Interviewer: What surface does this nanobody cover on its target, a HIT domain-containing protein from an unclassified Frankia?

Designer: A largely hydrophobic patch of strands and loops, reaching to the start of the chain. Every structure here is computed, and every verdict on binding comes from a prediction rather than a measurement.

Interviewer: The target sequence is: MRRYAGSVAFTPLNPATRGHTLVVPNRHHEGIWDVDRSTWQGLMGVVHLVAGKLRQELRPDGINIIQSTGEAATQTMFHLHVHLVPRYAGDAMGPIWPTREVHRASP

The starting binder is: QVQLVETGGGSVQAGDSLTLSCAASERIVDNYNIGWYRQVPGKEREPVAALRTKIDFKNYADSVEGRFTISRDNAKNTMYLRMSSLKPEDTAVYYCAAFSLSRTVLTPDYWGQGTQVTVSS

The predicted pose of the binder on its target:
């Protein structure tokens, strides 16, 4: 567990990709509706710093920064956390947005 | 040196609940994060649940999320795994584990002896 000012960073139990990291404020909040602005700003500062470290150490092709609040956003752990998910071409995570329906081109 | 002792295993029917306990020889809150693992014979131990004790952050394997709850009682120096809606695939030997606070990855330093959980259809 790596400690930062007001937050900690660590690997989730089931990483989605190599380098998947959670950043969590030290004080308990359920989600974005319950955190004060100052704590949120500090958390985002740590997220930015950790993202830079992940880029340097792992050289991913991209990164997703994800915070989900509420069941509709698939939150299952009601303790505020921010996912940093390094992305690699062909990784198992796939797209984060729904696929739009399109007409298939005829040969 | 941390000594961990699991209790509460047994045989139950699918849909039942069971709570495992793990007594520790040292104060866990000050020195360790905690977790539960399980092992089916012939397979590797797999993580089930973890608690990062300083920040009270709980994390679960996808296969048990919503059904299992990790918790602790600091006064009794005991940790728990409450398992509800049990399924035959939850049949395994369950181990409690302790992790140094300095670890970023959940790699246990200490293991309990294990307790068998058997879930019949």
């Amino acid at each position: 567990m790596r400690r930062y000012a007001g937050s900690v960073a660590f690997t989730p139990l089931n990483p989605a990709t190599r380098g998947h990291t959670l950043v969590v404020p030290n004080r308990h909040h359920e989600g974005i509706w319950d955190v004060d602005r100052s704590t949120w700003q500090g958390l985002m500062g740590v997220v930015h710093l950790v993202a830079g470290k992940l880029r340097q150490e792992l050289r991913p092709d991209g990164i997703n920064i994800i915070q989900s609040t509420g069941e509709a956003a698939t939150q299952t752990m009601f303790h505020l956390h921010v996912h940093l998910v390094p992305r690699y071409a062909g990784d198992a995570m796939g797209p984060i947005w729904p696929t739009r329906e399109v007409h298939r081109a005829s040969p | 040196q941390v000594q961990l002792v699991e209790t509460g295993g047994g045989s139950v029917q699918a849909g039942d609940s069971l709570t495992l306990s793990c007594a520790a020889s040292e104060r866990i809150v000050d020195n360790y994060n905690i977790g539960w693992y399980r092992q089916v014979p012939g397979k590797e131990r797999e993580p089930v649940a973890a608690l990062r004790t300083k920040i009270d952050f709980k994390n679960y394997a996808d296969s048990v999320e919503g059904r299992f709850t990790i918790s602790r009682d600091n006064a009794k120096n005991t940790m728990y795994l409450r398992m509800s809606s049990l399924k035959p695939e939850d049949t395994a030997v369950y181990y409690c584990a302790a992790f140094s606070l300095s670890r970023t990855v959940l790699t246990p330093d200490y293991w309990g002896q294990g307790t068998q959980v058997t879930v019949s259809s």

With residues numbered sequentially, rather than by an antibody scheme, what meets what?

Designer: The binder's CDR2 lies over the target's Phe10, Leu13, Leu22, Val24 and Met77, while CDR3 pairs its backbone with target Met1 and Thr11. From the framework, Pro47, Asp62 and Glu65 reach target Leu13, Asn14 and Thr76 respectively. Each mutant is built on, and compared with, the best design so far, which we call the reference.

Interviewer: Is predicted binding better after R52Y/F57L/S100P/T104D, or not?

Designer: Not. It's worse. In the reference, binder Arg52 and Thr104 lean on target Phe10, Phe57 fills a hydrophobic hollow, and Ser100 has no steady partner. The mutant has no reliable placement, so we can't single out a change.

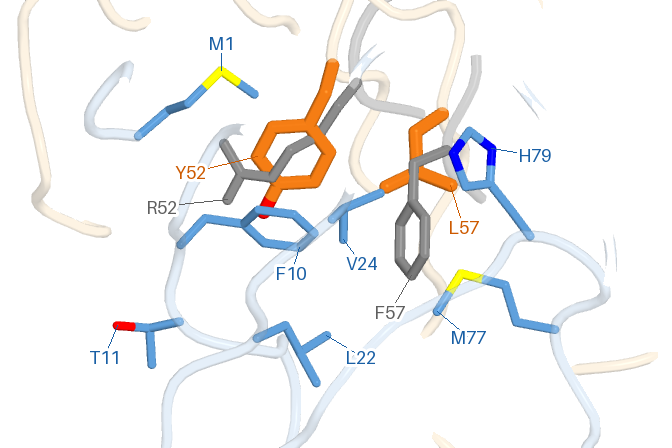
F57L and R52Y near target Phe10, Leu22, Val24 and Met77, with old side chains gray, new ones orange and target residues blue. Each close-up shows one of several predicted models, with close polar atoms joined by dashes; the text follows the consensus of the predictions, so the two can differ.

Interviewer: In the model, does I34L/F57L/K58T/T104D tighten or loosen the complex?

Designer: It loosens it. Binder Ile34, in CDR1, has no regular contact to lose, but Phe57 and Lys58 both rest on target Met77, and Thr104 has a backbone hydrogen bond with target Thr11. The new arrangement is too uncertain to read.

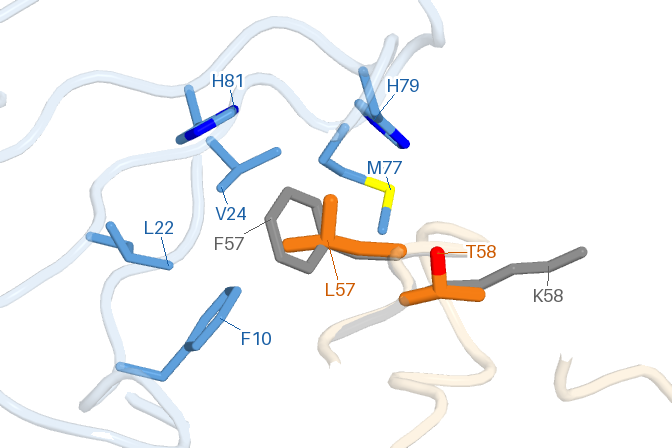
F57L and K58T, laid onto the earlier design's pose, near target Phe10, Met77 and His79.

Interviewer: Is predicted binding enhanced by R52Y/T104E?

Designer: No, diminished. Both changes replace binder side chains lying against target Phe10, one with an aromatic ring and one with an acid. Without a trustworthy pose, their effects can't be separated.

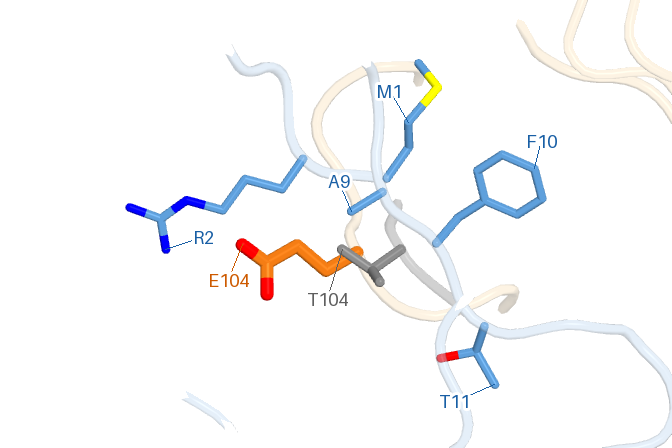
T104E near target Met1, Phe10 and Thr11.

Interviewer: What is the net effect of N31K/K54E/R103K/L106R?

Designer: A net gain in predicted binding, so this becomes the reference. Binder Lys54 has no steady contact, whereas Glu54 forms a salt bridge with target Arg3. Trading like charges for opposite ones plausibly helps, though the change isn't isolated. Position 31 stays out of contact.

CDR3 also shifts. Lys103 and Arg106 only graze the target, where Arg103 bonded to its Met1 and Leu106 lay against its Leu13. Binder Val105 now covers Leu13, and Thr104 loses its backbone bond to Thr11.

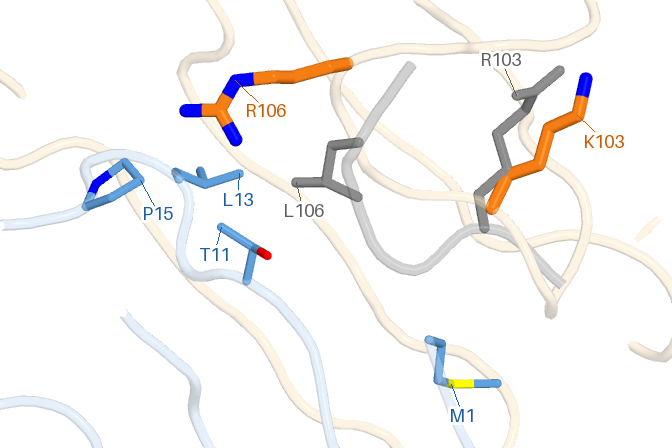
L106R and R103K near target Met1, Leu13 and Pro15.

Interviewer: Suppose T104E were introduced alone. What would happen to binding?

Designer: It would likely improve, and the model makes this the new reference. Binder Thr104 now has no steady partner, while the longer glutamate hydrogen-bonds to the backbone of target Met1. The same change fared worse alongside R52Y in the starting design, so its surroundings seem to matter.

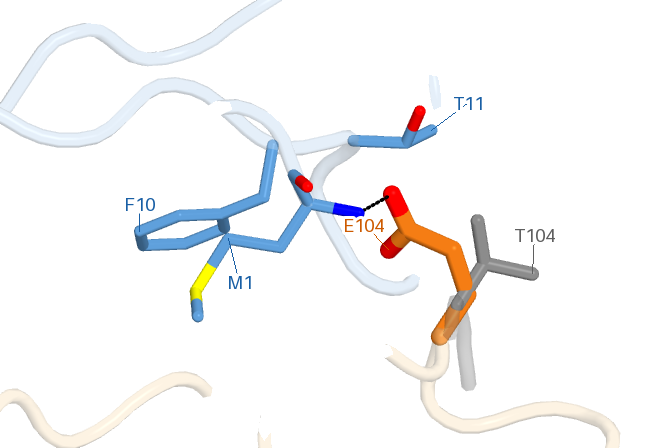
T104E near target Met1, Phe10 and Thr11.

Interviewer: Is predicted binding better after L101I/S102E, or not?

Designer: Not better; about the same, so the reference stays. In CDR3, Ile101 brushes target Met1 and Arg3 just as leucine does. Glu102 turns a faint contact with Met1 into a bond between backbones, with no evident benefit.

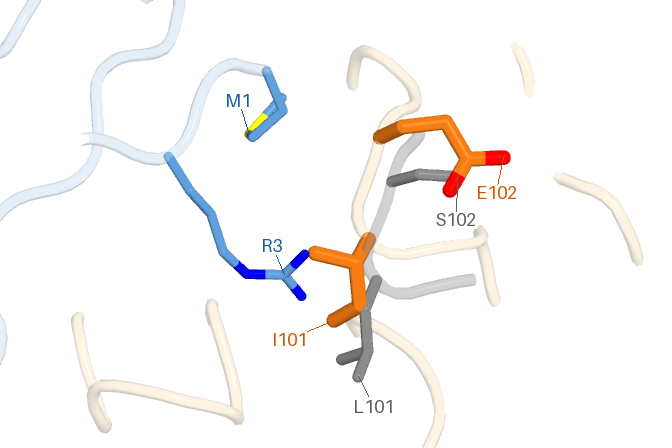
S102E and L101I near target Met1 and Arg3.

Interviewer: Does R52K/L101Q tighten or loosen the modelled complex?

Designer: It loosens it. Binder Arg52 spans target Met1 and Phe10, but lysine keeps only Phe10. Gln101 gains a backbone hydrogen bond to target Arg3, yet binder Glu104 loses its bond to Met1 and Val105 leaves target Leu13. Those losses may outweigh the gain.

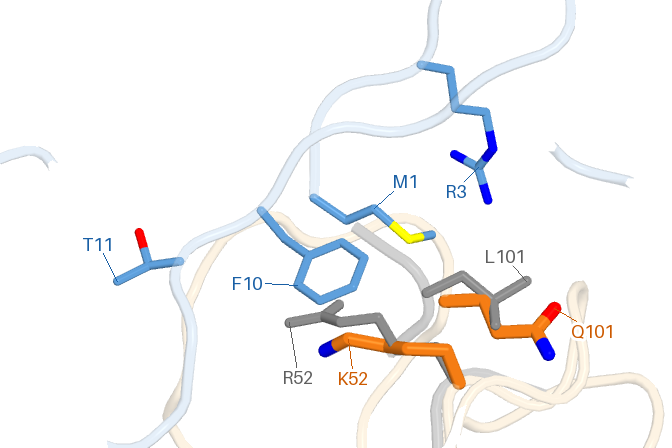
R52K and L101Q near target Met1, Arg3 and Phe10.

Interviewer: Is predicted binding enhanced by R52L/F57Q/L101Y/E104H?

Designer: No, greatly diminished, and the model can't place the binder with confidence. The changes remove Arg52 from target Phe10, put a polar amide where Phe57 fills the hollow, enlarge the peripheral Leu101 and replace the acid bonded to target Met1. Any of them could contribute.

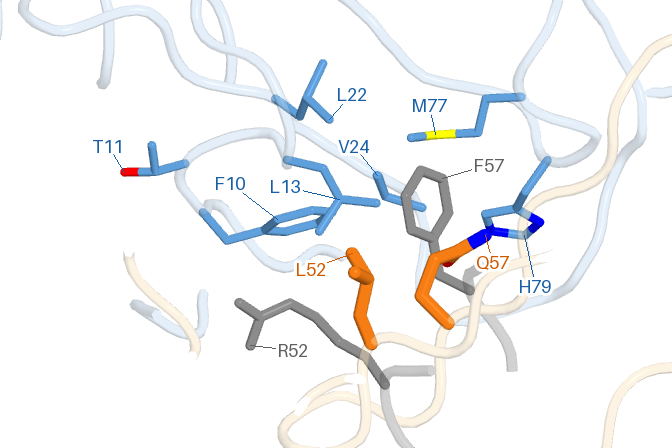
F57Q and R52L near target Phe10, Leu22, Val24 and Met77.

Interviewer: What is the net effect of F57M/R106D?

Designer: A large net loss in predicted binding. Flexible methionine replaces the binder's rigid ring in the hollow, and the charge reverses at position 106, at the edge of target Leu13. No dependable pose emerges to show which matters more.

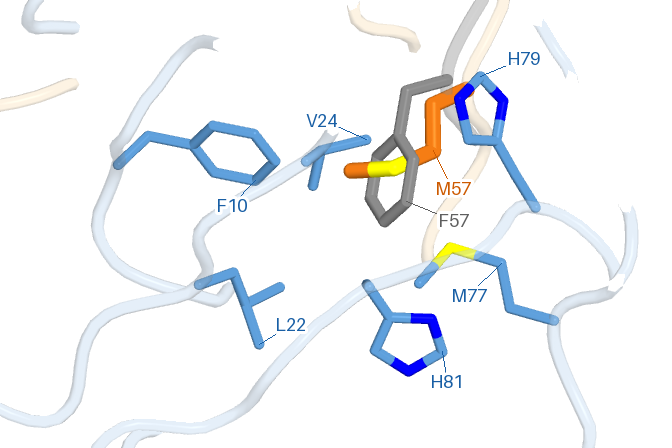
F57M near target Phe10, Leu22, Val24 and Met77.

Interviewer: Suppose we introduced F57L/E104D. What would happen?

Designer: Predicted binding would weaken. Binder Leu57 keeps target Phe10, Val24, Met77 and His79, but misses Leu22 and His81, which the ring reaches. The shorter Asp104 bonds to target Thr11 instead of Met1. Binder Asn59 and Glu65 also lose their hydrogen bonds to target Leu13 and Thr76, suggesting a wider disturbance.

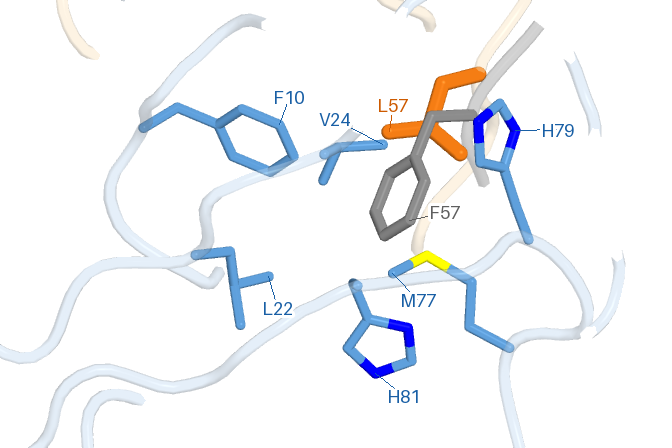
F57L near target Phe10, Leu22, Val24 and His81.

Interviewer: Is predicted binding better after E104Y/V105F, or not?

Designer: Not. It's far worse. Large rings replace the binder's acid at target Met1 and its small valine at target Leu13. Crowding is possible, but the pose is too doubtful to confirm it.

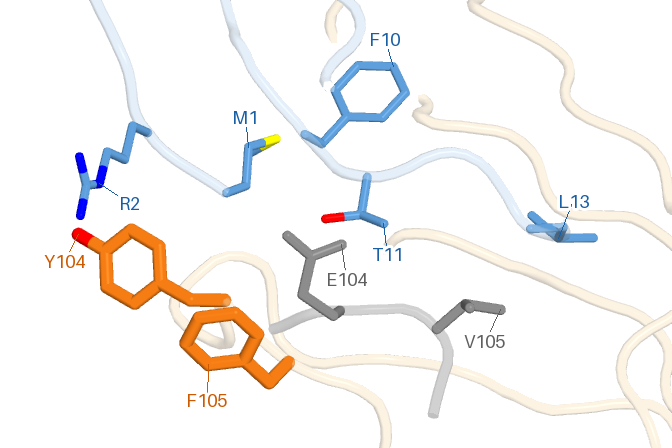
E104Y and V105F, laid onto the earlier design's pose, near target Met1, Phe10 and Leu13.

Interviewer: Does E104N tighten or loosen the modelled complex?

Designer: It loosens it. Binder Asn104 gives up the hydrogen bond to target Met1 and merely skims Thr11. Together with the aspartate mutant, this suggests that glutamate's reach is useful, and perhaps its charge too.

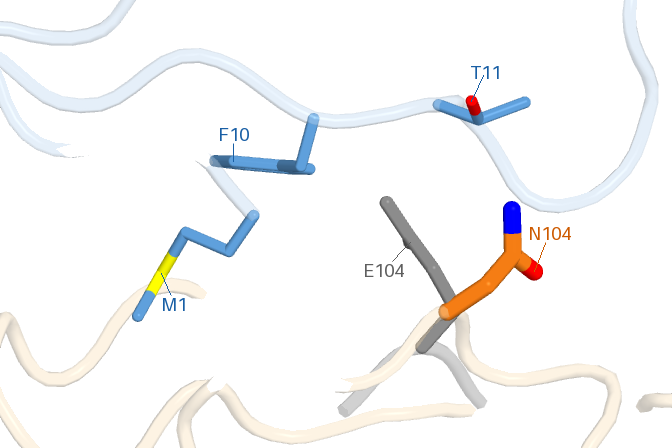
E104N near target Met1, Phe10 and Thr11.

Interviewer: Is predicted binding enhanced by R52F?

Designer: No, diminished. The binder's new ring meets target Phe10 but drops Met1. Binder Ala50 gains contact with target Leu13 as Val105 loses it, and Glu104 loses its bond to Met1. The resemblance to the lysine mutant suggests that position 52 influences how CDR3 sits.

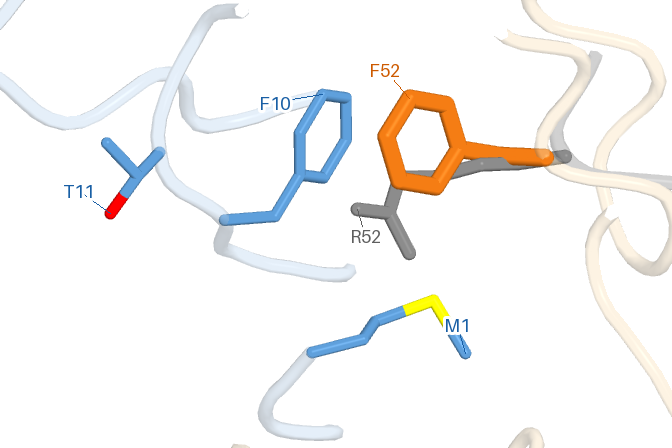
R52F near target Met1, Phe10 and Thr11.

Interviewer: What is the net effect of F57L alone?

Designer: A large net loss in predicted binding, with no credible pose. Binder Phe57 touches target Phe10, Leu22, Val24, Met77, His79 and His81. With its neighbours unchanged, the smaller leucine probably leaves that hollow underfilled.

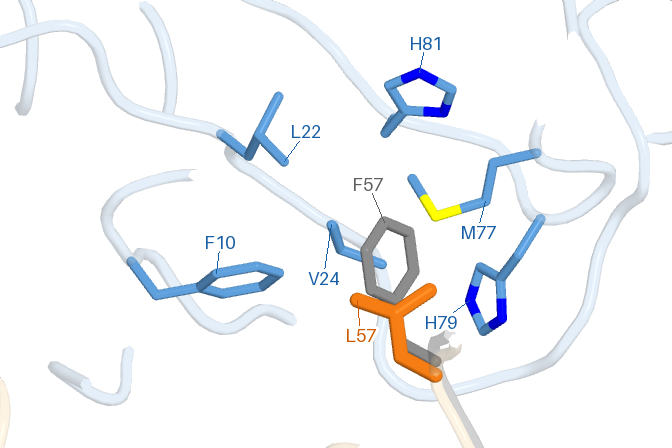
F57L near target Phe10, Leu22, Val24, Met77, His79 and His81.

Interviewer: Suppose K58M/S102M were introduced. What would happen?

Designer: Probably little change at all in predicted binding, so the reference stays. Binder Met58 grazes target Met77, as lysine does. Met102 goes beyond serine's light touch, lying against target Met1 and Arg3 and bonding to Met1 through its backbone. Extra contact at this edge seems to earn little.

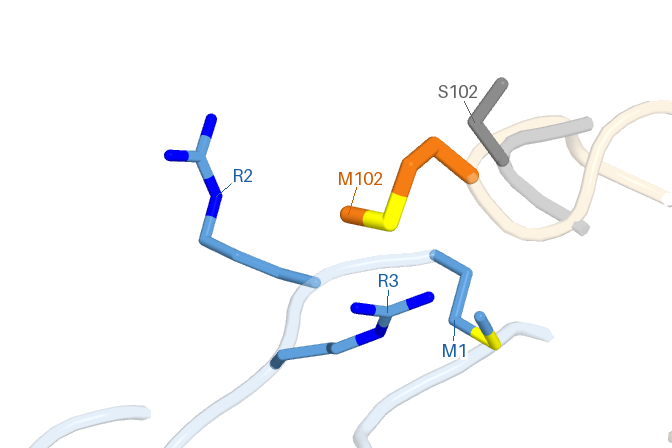
S102M near target Met1, Arg2 and Arg3.

Interviewer: Is predicted binding better after R52Y/K58R, or not?

Designer: Better, yes, and both changes enter the reference. Binder Tyr52 keeps target Phe10 and gives up Met1, but Leu101 now rests against Met1 and Lys103 pairs with its backbone. Arg58 remains marginal at target Met77, and Glu65 loses its close fit against target Thr76.

Tyrosine may suit this version of CDR3, since it appeared in weaker mutants of the starting design. Its hydroxyl could distinguish it from phenylalanine, but the contacts don't show that, and K58R may contribute.

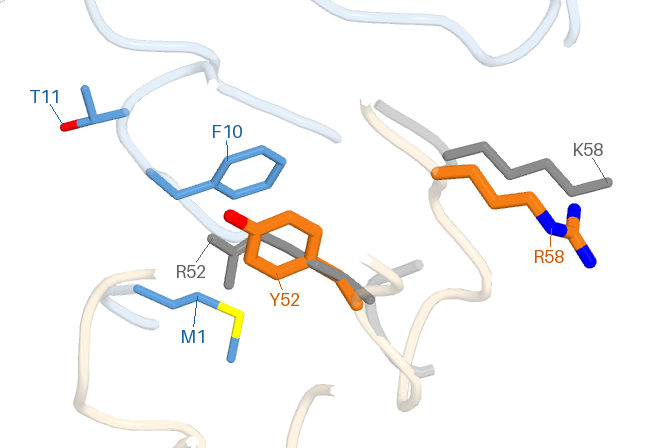
R52Y and K58R, with target Met1, Phe10 and Thr11.

Interviewer: Does F57L/N59H tighten or loosen the modelled complex?

Designer: It tightens it, giving a new reference. Binder Leu57 retains only target Met77 and His79. His59 keeps asparagine's contact and hydrogen bond with target Leu13, and spreads onto Pro12, Leu22 and Met77. Binder Ile55 leaves target Val8 and Val24, while Glu65 trades its hydrogen bond to Thr76 for packing.

Every earlier mutant with Leu57 fared worse, so histidine's ring probably makes up for some of what the phenylalanine covered. N59H isn't tested alone, though, and the reference has changed since F57L was.

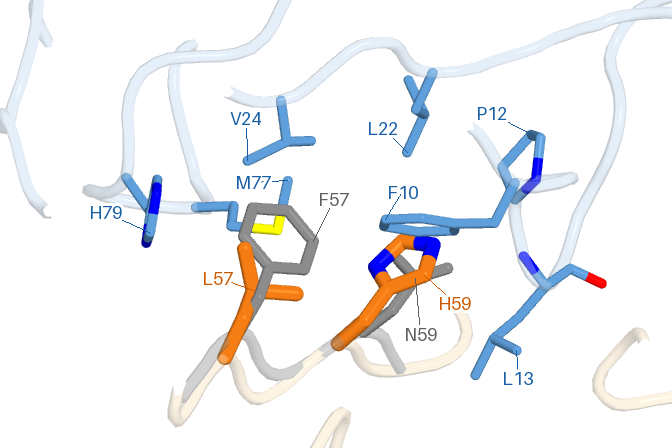
F57L and N59H near target Pro12, Leu13, Leu22, Met77 and His79.

Interviewer: Is predicted binding enhanced by Y52L/L101M?

Designer: No, sharply diminished. The binder loses its ring against target Phe10, and methionine replaces a leucine that here only brushes target Met1 and Arg3. The pose is unreliable. Both mutants with Leu52 fare very poorly, which casts suspicion on it without isolating it.

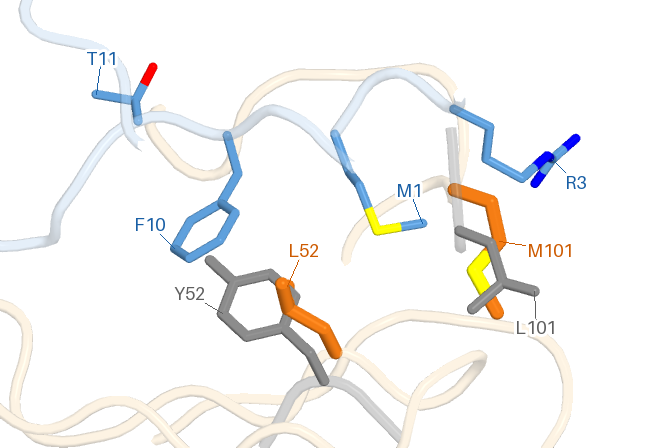
Y52L and L101M near target Met1, Arg3 and Phe10.

Interviewer: What is the net effect of I55T?

Designer: A large net loss in predicted binding. Binder Ile55 lies against target Asn26, whereas the smaller, polar threonine meets Val8. Binder Glu54 adds contact with target Arg3, and Glu104 bonds to the Met1 backbone. Lost hydrophobic bulk may matter, but these contacts don't explain so large a drop.

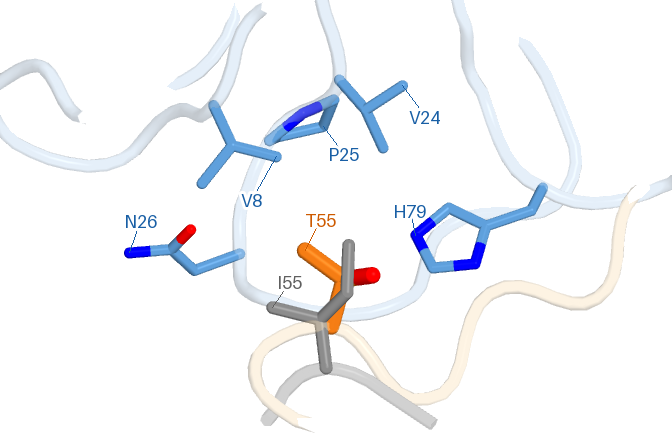
I55T near target Val8, Val24 and Asn26.

Interviewer: Which design comes out best overall?

Designer: The reference that took in F57L/N59H. Relative to the start it carries N31K/R52Y/K54E/F57L/K58R/N59H/R103K/T104E/L106R. Its predicted binding is far better, though confidence in the interface is only moderate.

Its sequence is: QVQLVETGGGSVQAGDSLTLSCAASERIVDKYNIGWYRQVPGKEREPVAALYTEIDLRHYADSVEGRFTISRDNAKNTMYLRMSSLKPEDTAVYYCAAFSLSKEVRTPDYWGQGTQVTVSS

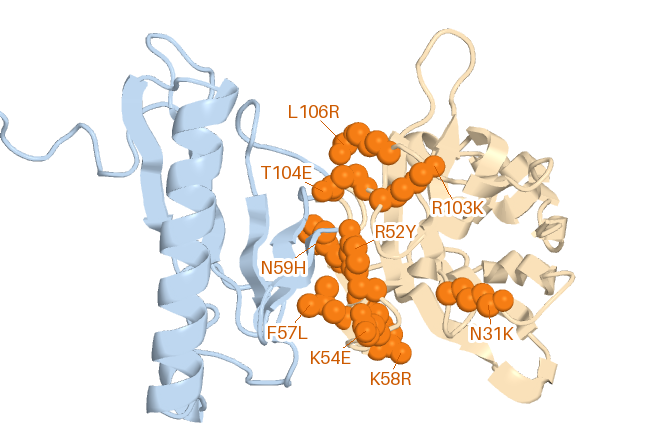
The whole final complex, with the target pale blue, the binder pale orange and side chains that differ from the start as orange spheres.

Interviewer: So what does this target want from a binder?

Designer: The predictions favor a CDR2 that covers its hydrophobic patch. That means a ring near target Leu22 and Met77, either binder Phe57 or, better here, His59 paired with Leu57. They favor isoleucine at 55 and a large side chain at 52 against target Phe10, arginine or tyrosine depending on the rest of the binder. An acid at 54 complements target Arg3, though its own share is untested.

In CDR3 they favor glutamate at 104, which in the final model lies against target Phe10 and hydrogen-bonds to Thr11. Beside it, binder Val105 covers target Leu13, Arg106 bonds to the backbone of Pro12 and Leu13, and Lys103 pairs with the backbone of Met1. Position 102 appears tolerant.

They disfavor shrinking 57 without a compensating ring, threonine at 55, phenylalanine in place of Arg52, and shorter side chains in place of Glu104. Leucine at 52, rings at 104 and 105, and an acid at 106 appear only in poor combinations, so they call for caution. Above all, the predictions favor judging neighbours together, since a change that loses in one setting can belong to the best design in another.